Interviewer: Let's have both sequences first, target and then binder.

Designer: The target is the molecular chaperone Tir from Zoogloeaceae, possibly one domain of it.
Target, Tir: MAVPAPAPAPAPGNGVLVAGNTTYRGAFAIVSEAGEVSGSGTVEWANGERFRGTLVQGRRQGKGRFEWTSGQWYDGDWVNDRAVGQGVLQFPGGNRYEGAVQDGEPSGRGVLVFASGDRYTGEFLRGAFHGQGSYAWKNGNRYEGAWVMGKKHGQGRFYWPSGEAWEGEFRDDLKTDAGHEITASR
Starting binder, a 69-residue minibinder: MSEKEVILEVFLELLEVAKENYPEAYESMKDFYENFARSDDDDFEFYFEAKDYFKEKFGWDAFFSILAR

This is the structural model for those sequences.
């Protein structure tokens, strides 16, 4: 579990600010004529979404945790209201991502642990496996190599639980004729 | 196999899941597929437009289930 404590933003105050239909609990203040709020603590929007962290002129900034009503949450870096940087995405179905995030999506290097127990470690592009990565199945099979939009495609190596492997070019998740078996080194 | 062929096959997996499990989205996704298949474009944007539509309607867990195989 990689939940770096967002720097505890113990709100120095225990105040409640209500502005519009939004509730701010902690050390918050209206800081502009337009009603923008800055401070740290918890924010609850009318639709039930919640944020714990820092606002700077109404925008989420720094480390923070955002919770959707679906049960999805994101705990990580925020820059000007965008989830960008490093973080953890927990999905309601039990899947969990940790790594680089762009606009709230897996993008860059990270790890997706499926609810099934499968695991992908590697490069993501806008949510899909894309680039170099390793996929480990719960049954002990594993693939290390190239990915295009979630499919094994390009040079890679597939391992069976025995330790034996096949190395070569993959296409559309399948081995091609351009490869060879590797015996287990035991 | 070209990159477009890979994109088309992944897109067909999304479309098949939608047909079986999410029929209200199927027709829109079918339109995306047909437009992409007809085009000379091999840009990944059609894939991401369909993925974004699918994810918004059905959530990330549904999308990840397609990636699992």
């Amino acid at each position: 579990m990689a939940v770096p404590a967002p720097a505890p933003a113990p709100a120095p105050g225990n105040g409640v600010l209500v502005a519009g239909n939004t509730t701010y609990r902690g050390a918050f203040a209206i800081v502009s004529e337009a009603g923008e709020v800055s401070g740290s603590g918890t924010v609850e929007w009318a639709n039930g979404e919640r944020f714990r962290g820092t606002l700077v002129q109404g925008r989420r900034q720094g480390k923070g945790r955002f919770e959707w009503t679906s049960g999805q949450w994101y705990d990580g870096d925020w820059v000007n209201d965008r989830a960008v940087g490093q973080g953890v995405l927990q999905f309601p179905g039990g899947n969990r991502y940790e790594g680089a995030v762009q606009d709230g999506e897996p993008s860059g290097r990270g790890v997706l642990v499926f609810a099934s127990g499968d695991r992908y470690t590697g490069e993501f592009l806008r949510g899909a496996f894309h680039g170099q990565g390793s996929y480990a199945w719960k049954n002990g099979n594993r693939y290390e190599g190239a990915w295009v939009m979630g499919k094994k495609h390009g040079q890679g190596r597939f391992y069976w639980p025995s330790g034996e492997a096949w190395e070569g070019e993959f296409r559309d998740d399948l081995k091609t004729d351009a490869g060879h078996e590797i015996t287990a080194s035991r | 196999m070209s990159e477009k062929e890979v994109i088309l096959e992944v897109f067909l997996e999304l479309l098949e899941v939608a047909k079986e499990n999410y029929p209200e989205a199927y027709e829109s996704m079918k339109d995306f597929y047909e437009n992409f298949a007809r085009s000379d474009d091999d840009d990944f944007e059609f894939y991401f437009e369909a993925k974004d539509y699918f994810k918004e309607k059905f959530g990330w867990d549904a999308f990840f289930s397609i990636l699992a195989r």

Interviewer: Where on Tir does the binder sit?

Designer: It covers strand residues such as the target's F91, N95, L112 and F114, plus loops around R126, M149, K151 and D172. Three binder helices do the work. Helix 1 runs by K151 and H153, helix 3 covers R126 and M149, and helix 4 reaches F91, G93 and N95. Every structure here is a prediction, and each verdict on binding is computed from such structures, not measured.

Interviewer: The first step is a single substitution on helix 3, F48H. What does F48 touch?

Designer: F48 lies against the target's L125, R126 and M149. The substitution is predicted to be harmful, so the starting design remains the parent. H48 keeps only R126, and neighbouring F44 loses H130 and M149. Histidine is smaller and more polar than phenylalanine, which probably suits this partly greasy patch less well.

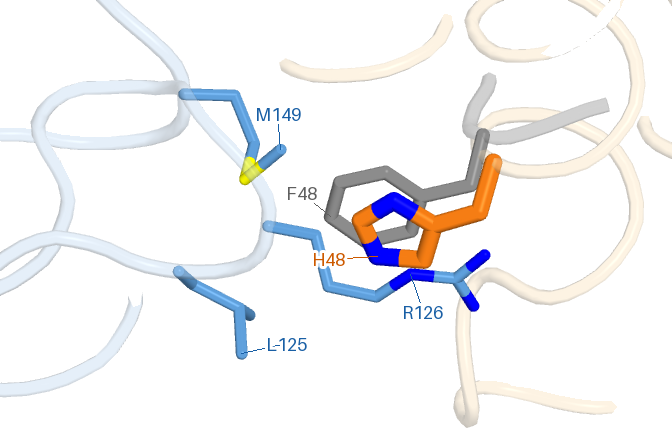
F48H in close-up, with the old side chain gray, the new one orange and the target's L125, R126 and M149 blue. In every panel, a dashed line is a polar contact in that particular model; only those that persist from model to model count as bonds in the text.

Interviewer: Next comes S28I, on helix 2. Is that residue at the interface?

Designer: No, S28 has no steady contact with the target. Even so, S28I is predicted to be helpful, and it joins the parent. I28 doesn't touch the target either, so the contacts don't explain the gain.

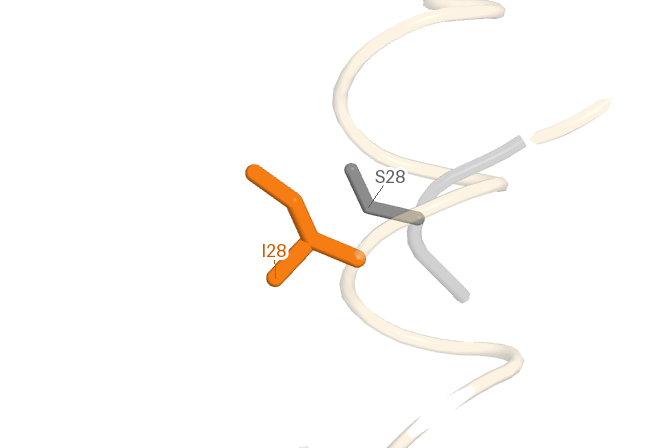
S28I in close-up, with no target residue near enough to be drawn.

Interviewer: Two substitutions at the binder's C-terminal end follow, L67V + R69F. What is there beforehand?

Designer: L67 rests on the target's F129, while R69 makes only slight contact with Y135, W137 and D173. Together the two are predicted to be very harmful, and the parent stays put. V67 hardly reaches F129, and F64 loses N95. F69 does lie against K151, and its backbone hydrogen-bonds to W137, but that doesn't rescue the design. Valine's shorter side chain may fill the space by F129 poorly, though the pair can't be separated.

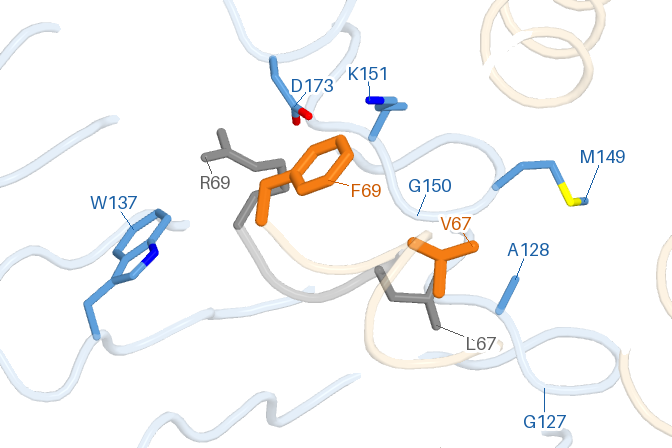
L67V and R69F in close-up, with the target's G127, A128, W137, M149, G150, K151 and D173.

Interviewer: Now a triple, I7V + Y47V + W60K. What do those three hold?

Designer: I7 and Y47 both sit on the target's M149. W60, on helix 4, covers F91, E105, P106 and G127. The prediction is very harmful: the complex can no longer be placed with any confidence, so there are no new contacts to read. The parent is unchanged. Exchanging a broad aromatic ring for a charged lysine beside F91 and P106 is a plausible cause, but this step alone can't assign blame.

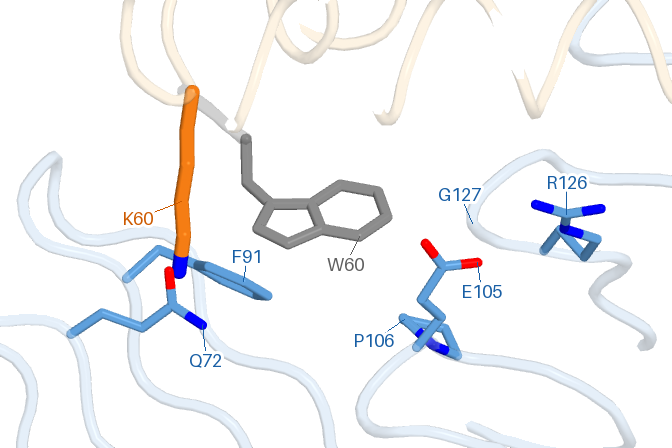
W60K in close-up, laid onto the earlier design's pose, with the target's Q72, F91, E105, P106, R126 and G127.

Interviewer: Back to position 48, with a partner on helix 1: V10L + F48E. Could a negative charge pay off beside R126?

Designer: V10 touches the target's K151, and F48 still covers L125, R126 and M149. The pair is predicted to be harmful and isn't kept. E48 does form a salt bridge with R126, yet D52 loses its own, so one charge pair seems to replace another while L125 and M149 go uncovered. L10 makes only light contact with M149 and K151.

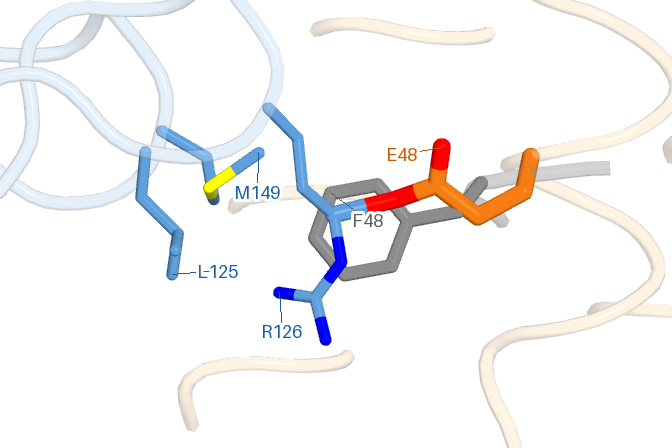
F48E in close-up, with the target's L125, R126 and M149.

Interviewer: And F48Q, alone, with polarity but no charge?

Designer: The parent's F48 has the same three neighbours. This substitution, too, is predicted to be harmful, and the parent stands. Q48 hydrogen-bonds to R126, and K51 leans on R126 as well, but L125 and M149 are lost again. One polar bond probably doesn't repay the lost hydrophobic contact.

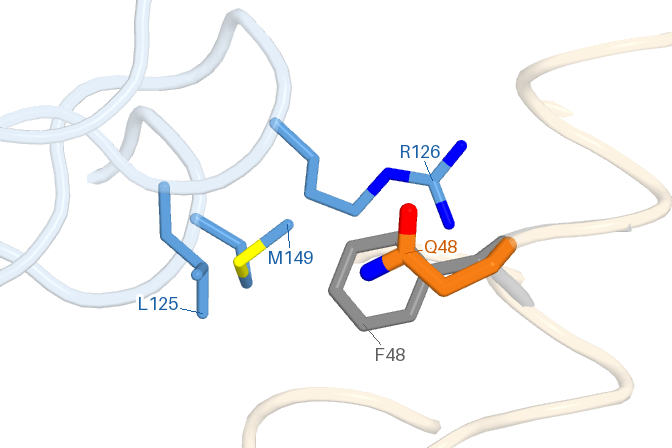
F48Q in close-up, with the target's L125, R126 and M149.

Interviewer: The next step is M1Q + I7F + F63N. Where are these?

Designer: M1 is at the N-terminus, against the target's R171. I7 is on helix 1, over M149, and F63 is on helix 4, against G127. The trio is predicted to be very harmful, with no trustworthy placement of the binder, and it is dropped. Asparagine is smaller and more polar than the phenylalanine it replaces, which may matter at 63, but nothing here isolates one culprit.

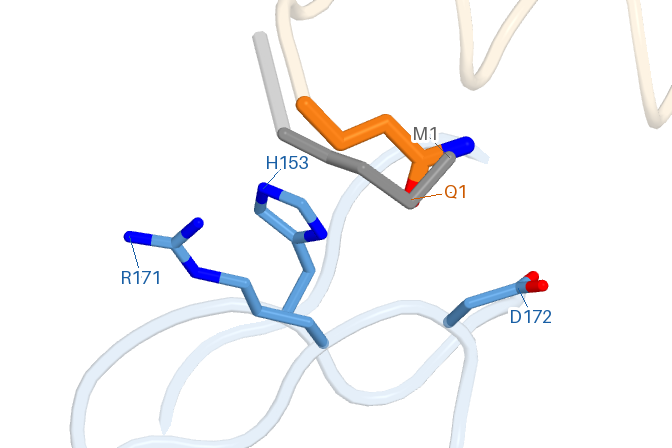
M1Q in close-up, with the target's H153, R171 and D172.

Interviewer: Then E9N + Y47F. What surrounds E9?

Designer: E9, on helix 1, sits against the target's D172, acid facing acid. Y47 covers M149. The pair is predicted to be helpful and becomes part of the parent. N9 now hydrogen-bonds to D172, F47 keeps its hold on M149, M1 also reaches D172, and the backbone of R69 hydrogen-bonds to Y135. Removing a like-charge clash is a likely contributor, though the two substitutions were never tested apart.

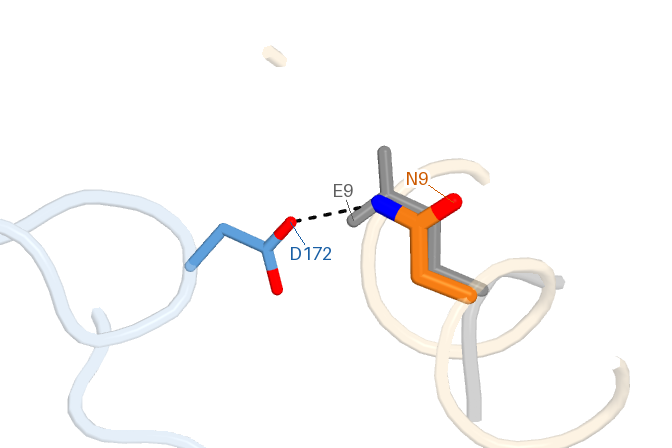
E9N in close-up, with the target's D172.

Interviewer: Position 47 changes again, with the end of helix 4: F47V + A68F. What is at stake?

Designer: F47 holds the target's M149, and A68, in the loop just after helix 4, touches F114. Together they are predicted to be very harmful. No reliable pose comes out, and the parent keeps F47 and A68. Valine offers less surface to M149 and phenylalanine needs much more room than alanine, so either could be responsible.

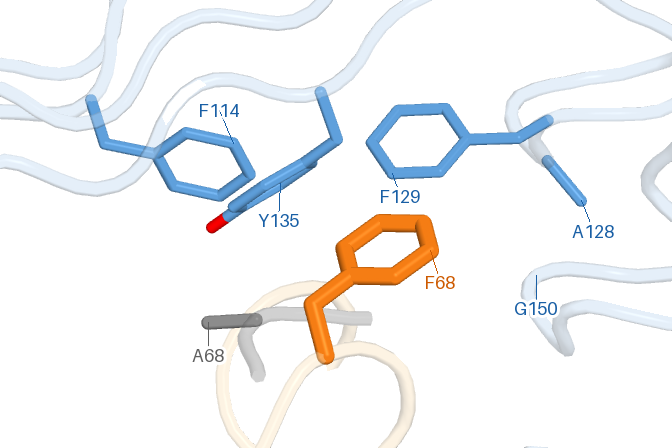
A68F in close-up, with the target's F114, A128, F129, Y135 and G150.

Interviewer: What about W60H + D61Q + A68W?

Designer: W60 covers the target's F91, E105, P106 and G127. D61 hydrogen-bonds to N95 and to the backbone of G93, and A68 touches F114. This step is predicted to be very harmful; the model finds no dependable arrangement, and the parent carries on. Three contact points change at once, so the cause stays open, though tryptophan is far bulkier than alanine.

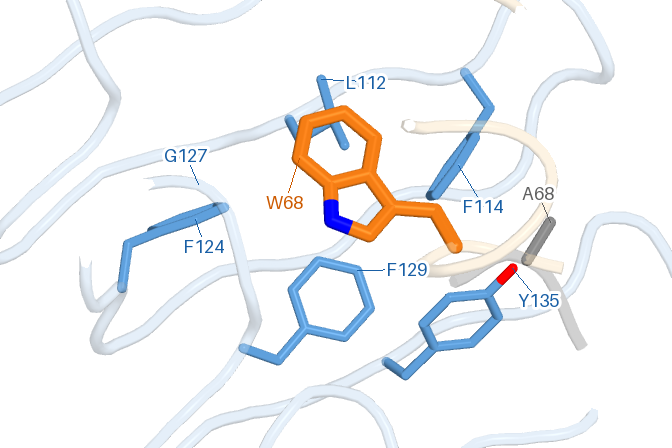
A68W in close-up, laid onto the earlier design's pose, with the target's L112, F114, F124, G127, F129 and Y135.

Interviewer: Another triple: V10K + D52T + D61P. What does the parent have there?

Designer: V10 sits on the target's M149 and K151. D52 pairs with R126, although E105 is an unfavourable like charge nearby. D61 bonds to N95 and the G93 backbone. The prediction is again very harmful, without a credible pose, and nothing is carried forward. K10 would bring positive charge towards K151, T52 would give up the charge that pairs with R126, and proline can't offer D61's side-chain hydrogen bonds. Any of these could contribute.

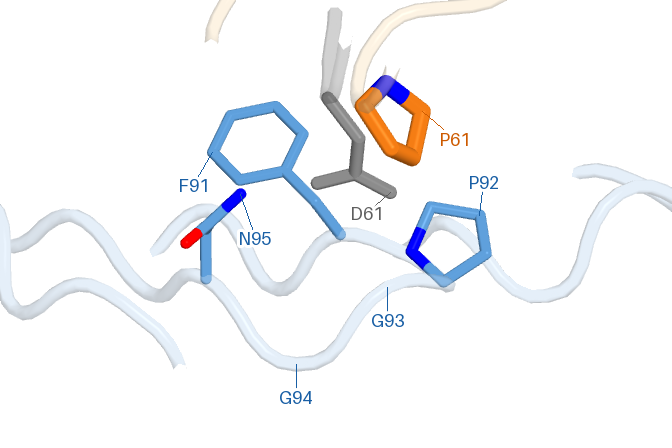
D61P in close-up, laid onto the earlier design's pose, with the target's F91, P92, G93, G94 and N95.

Interviewer: W60D now, by itself. Does that settle anything about the tryptophan?

Designer: It does help. W60 spans the target's F91, E105, P106 and G127, and its replacement alone is predicted to be harmful. The parent keeps W60. D60 retains only F91, and F63 loses G127. R69 gains contacts with W147 and the backbone of G150, evidently not enough to compensate. A small acid can't cover what the large ring covers, and it adds negative charge near E105.

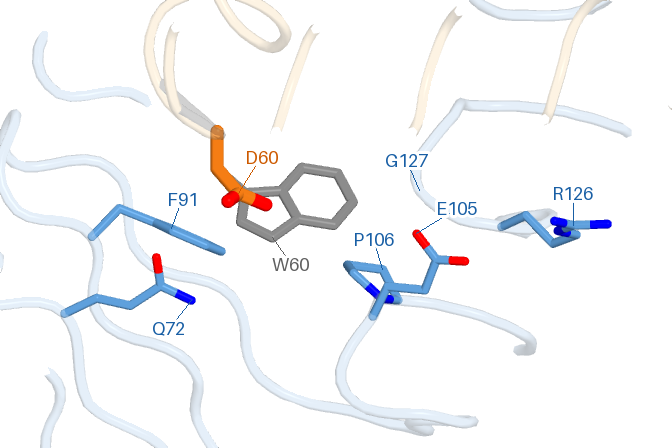
W60D in close-up, with the target's Q72, F91, E105, P106, R126 and G127.

Interviewer: I7V also gets a turn alone. What does I7 touch now?

Designer: It touches the target's V148 and M149. The substitution is predicted to be harmless, with no real change either way, so the parent stays as it is. V7 keeps M149 but drops V148, while R69 gains a hydrogen bond to the backbone of G150. Valine is only slightly smaller and just as greasy, which probably explains the tolerance.

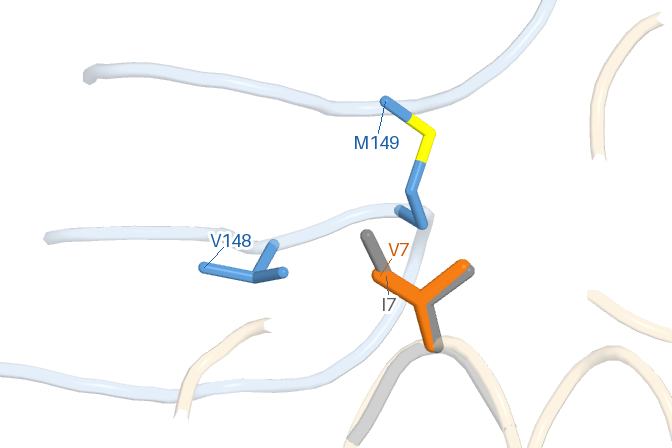
I7V in close-up, with the target's V148 and M149.

Interviewer: Next, Y53V + K55V + A68Q. What do those residues do beforehand?

Designer: Y53, on helix 3, has no steady target contact. K55, on the same helix, forms a salt bridge with the target's E105, and A68 touches F114. The trio is predicted to be helpful, and all three enter the parent. V53 and V55 touch nothing steadily, and W60 loses P106. Q68, however, stays on F114 and adds hydrogen bonds to S116 and D118. Those bonds may outweigh the lost salt bridge, but the three were not separated.

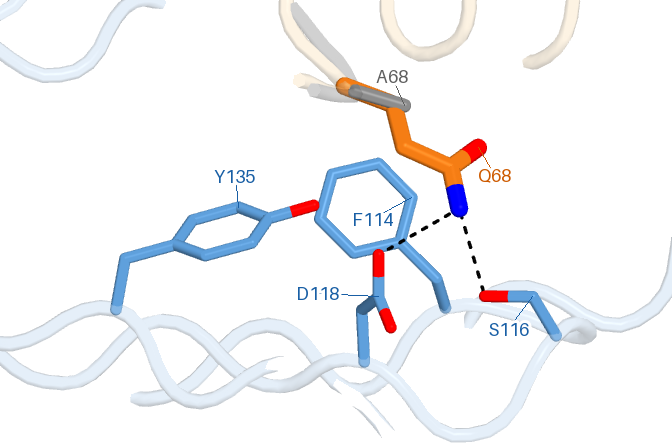
A68Q in close-up, with the target's F114, S116, D118 and Y135.

Interviewer: And E49K, on helix 3?

Designer: E49 has no steady contact with the target. Reversing its charge is predicted to be harmless, with the result about level, and the parent remains unchanged. K49 makes no steady contact either, which fits a position away from the interface.

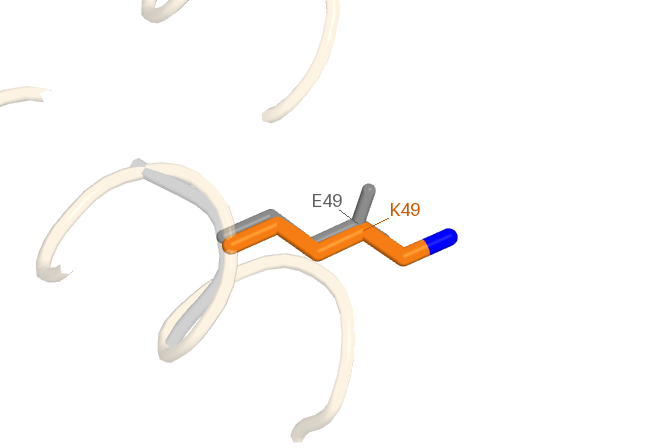
E49K in close-up, with no target residue near enough to be drawn.

Interviewer: So which design is the best overall?

Designer: The parent after Y53V + K55V + A68Q. It also carries S28I, E9N and Y47F, and it is predicted to be a large improvement on the start.
Best design: MSEKEVILNVFLELLEVAKENYPEAYEIMKDFYENFARSDDDDFEFFFEAKDVFVEKFGWDAFFSILQR

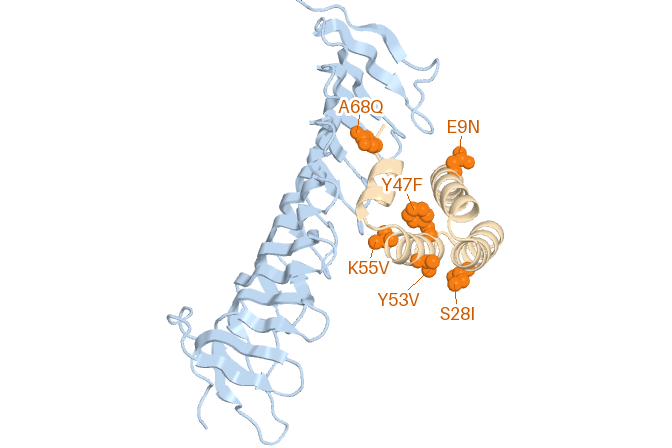
The whole final complex, with the target pale blue, the binder pale orange and the side chains that differ from the start as orange spheres.

Interviewer: What does this target want from a binder?

Designer: The predictions favor large aromatics at two positions. At 48, phenylalanine covers L125, R126 and M149; histidine and glutamine each do worse alone, as does glutamate alongside V10L. At 60, tryptophan spans F91, E105 and G127; aspartate alone is harmful, and the steps containing lysine or histidine fail.

Around M149, position 47 keeps an aromatic in every successful design, and both steps with valine there fail, though always in company. Position 7 accepts isoleucine or valine.

Charge should complement the target. Asparagine at 9 suits D172 better than glutamate appears to, with the doubt that Y47F came along. E13 pairs with K151, E45 and D52 with R126, and K51 with E105. Of these, only D52 was ever changed, within a failed triple. D61, bonded to N95 and G93, is best kept, since both steps that replace it fail, again in company.

At 68, a mid-sized polar glutamine can reach S116 and D118 while touching F114, whereas the steps with phenylalanine or tryptophan there fail. The things to avoid are polar swaps at 48, a small acid at 60 and, more tentatively, bulky rings at 68. And S28I is a reminder that a substitution far from the target can matter for reasons the contacts don't show.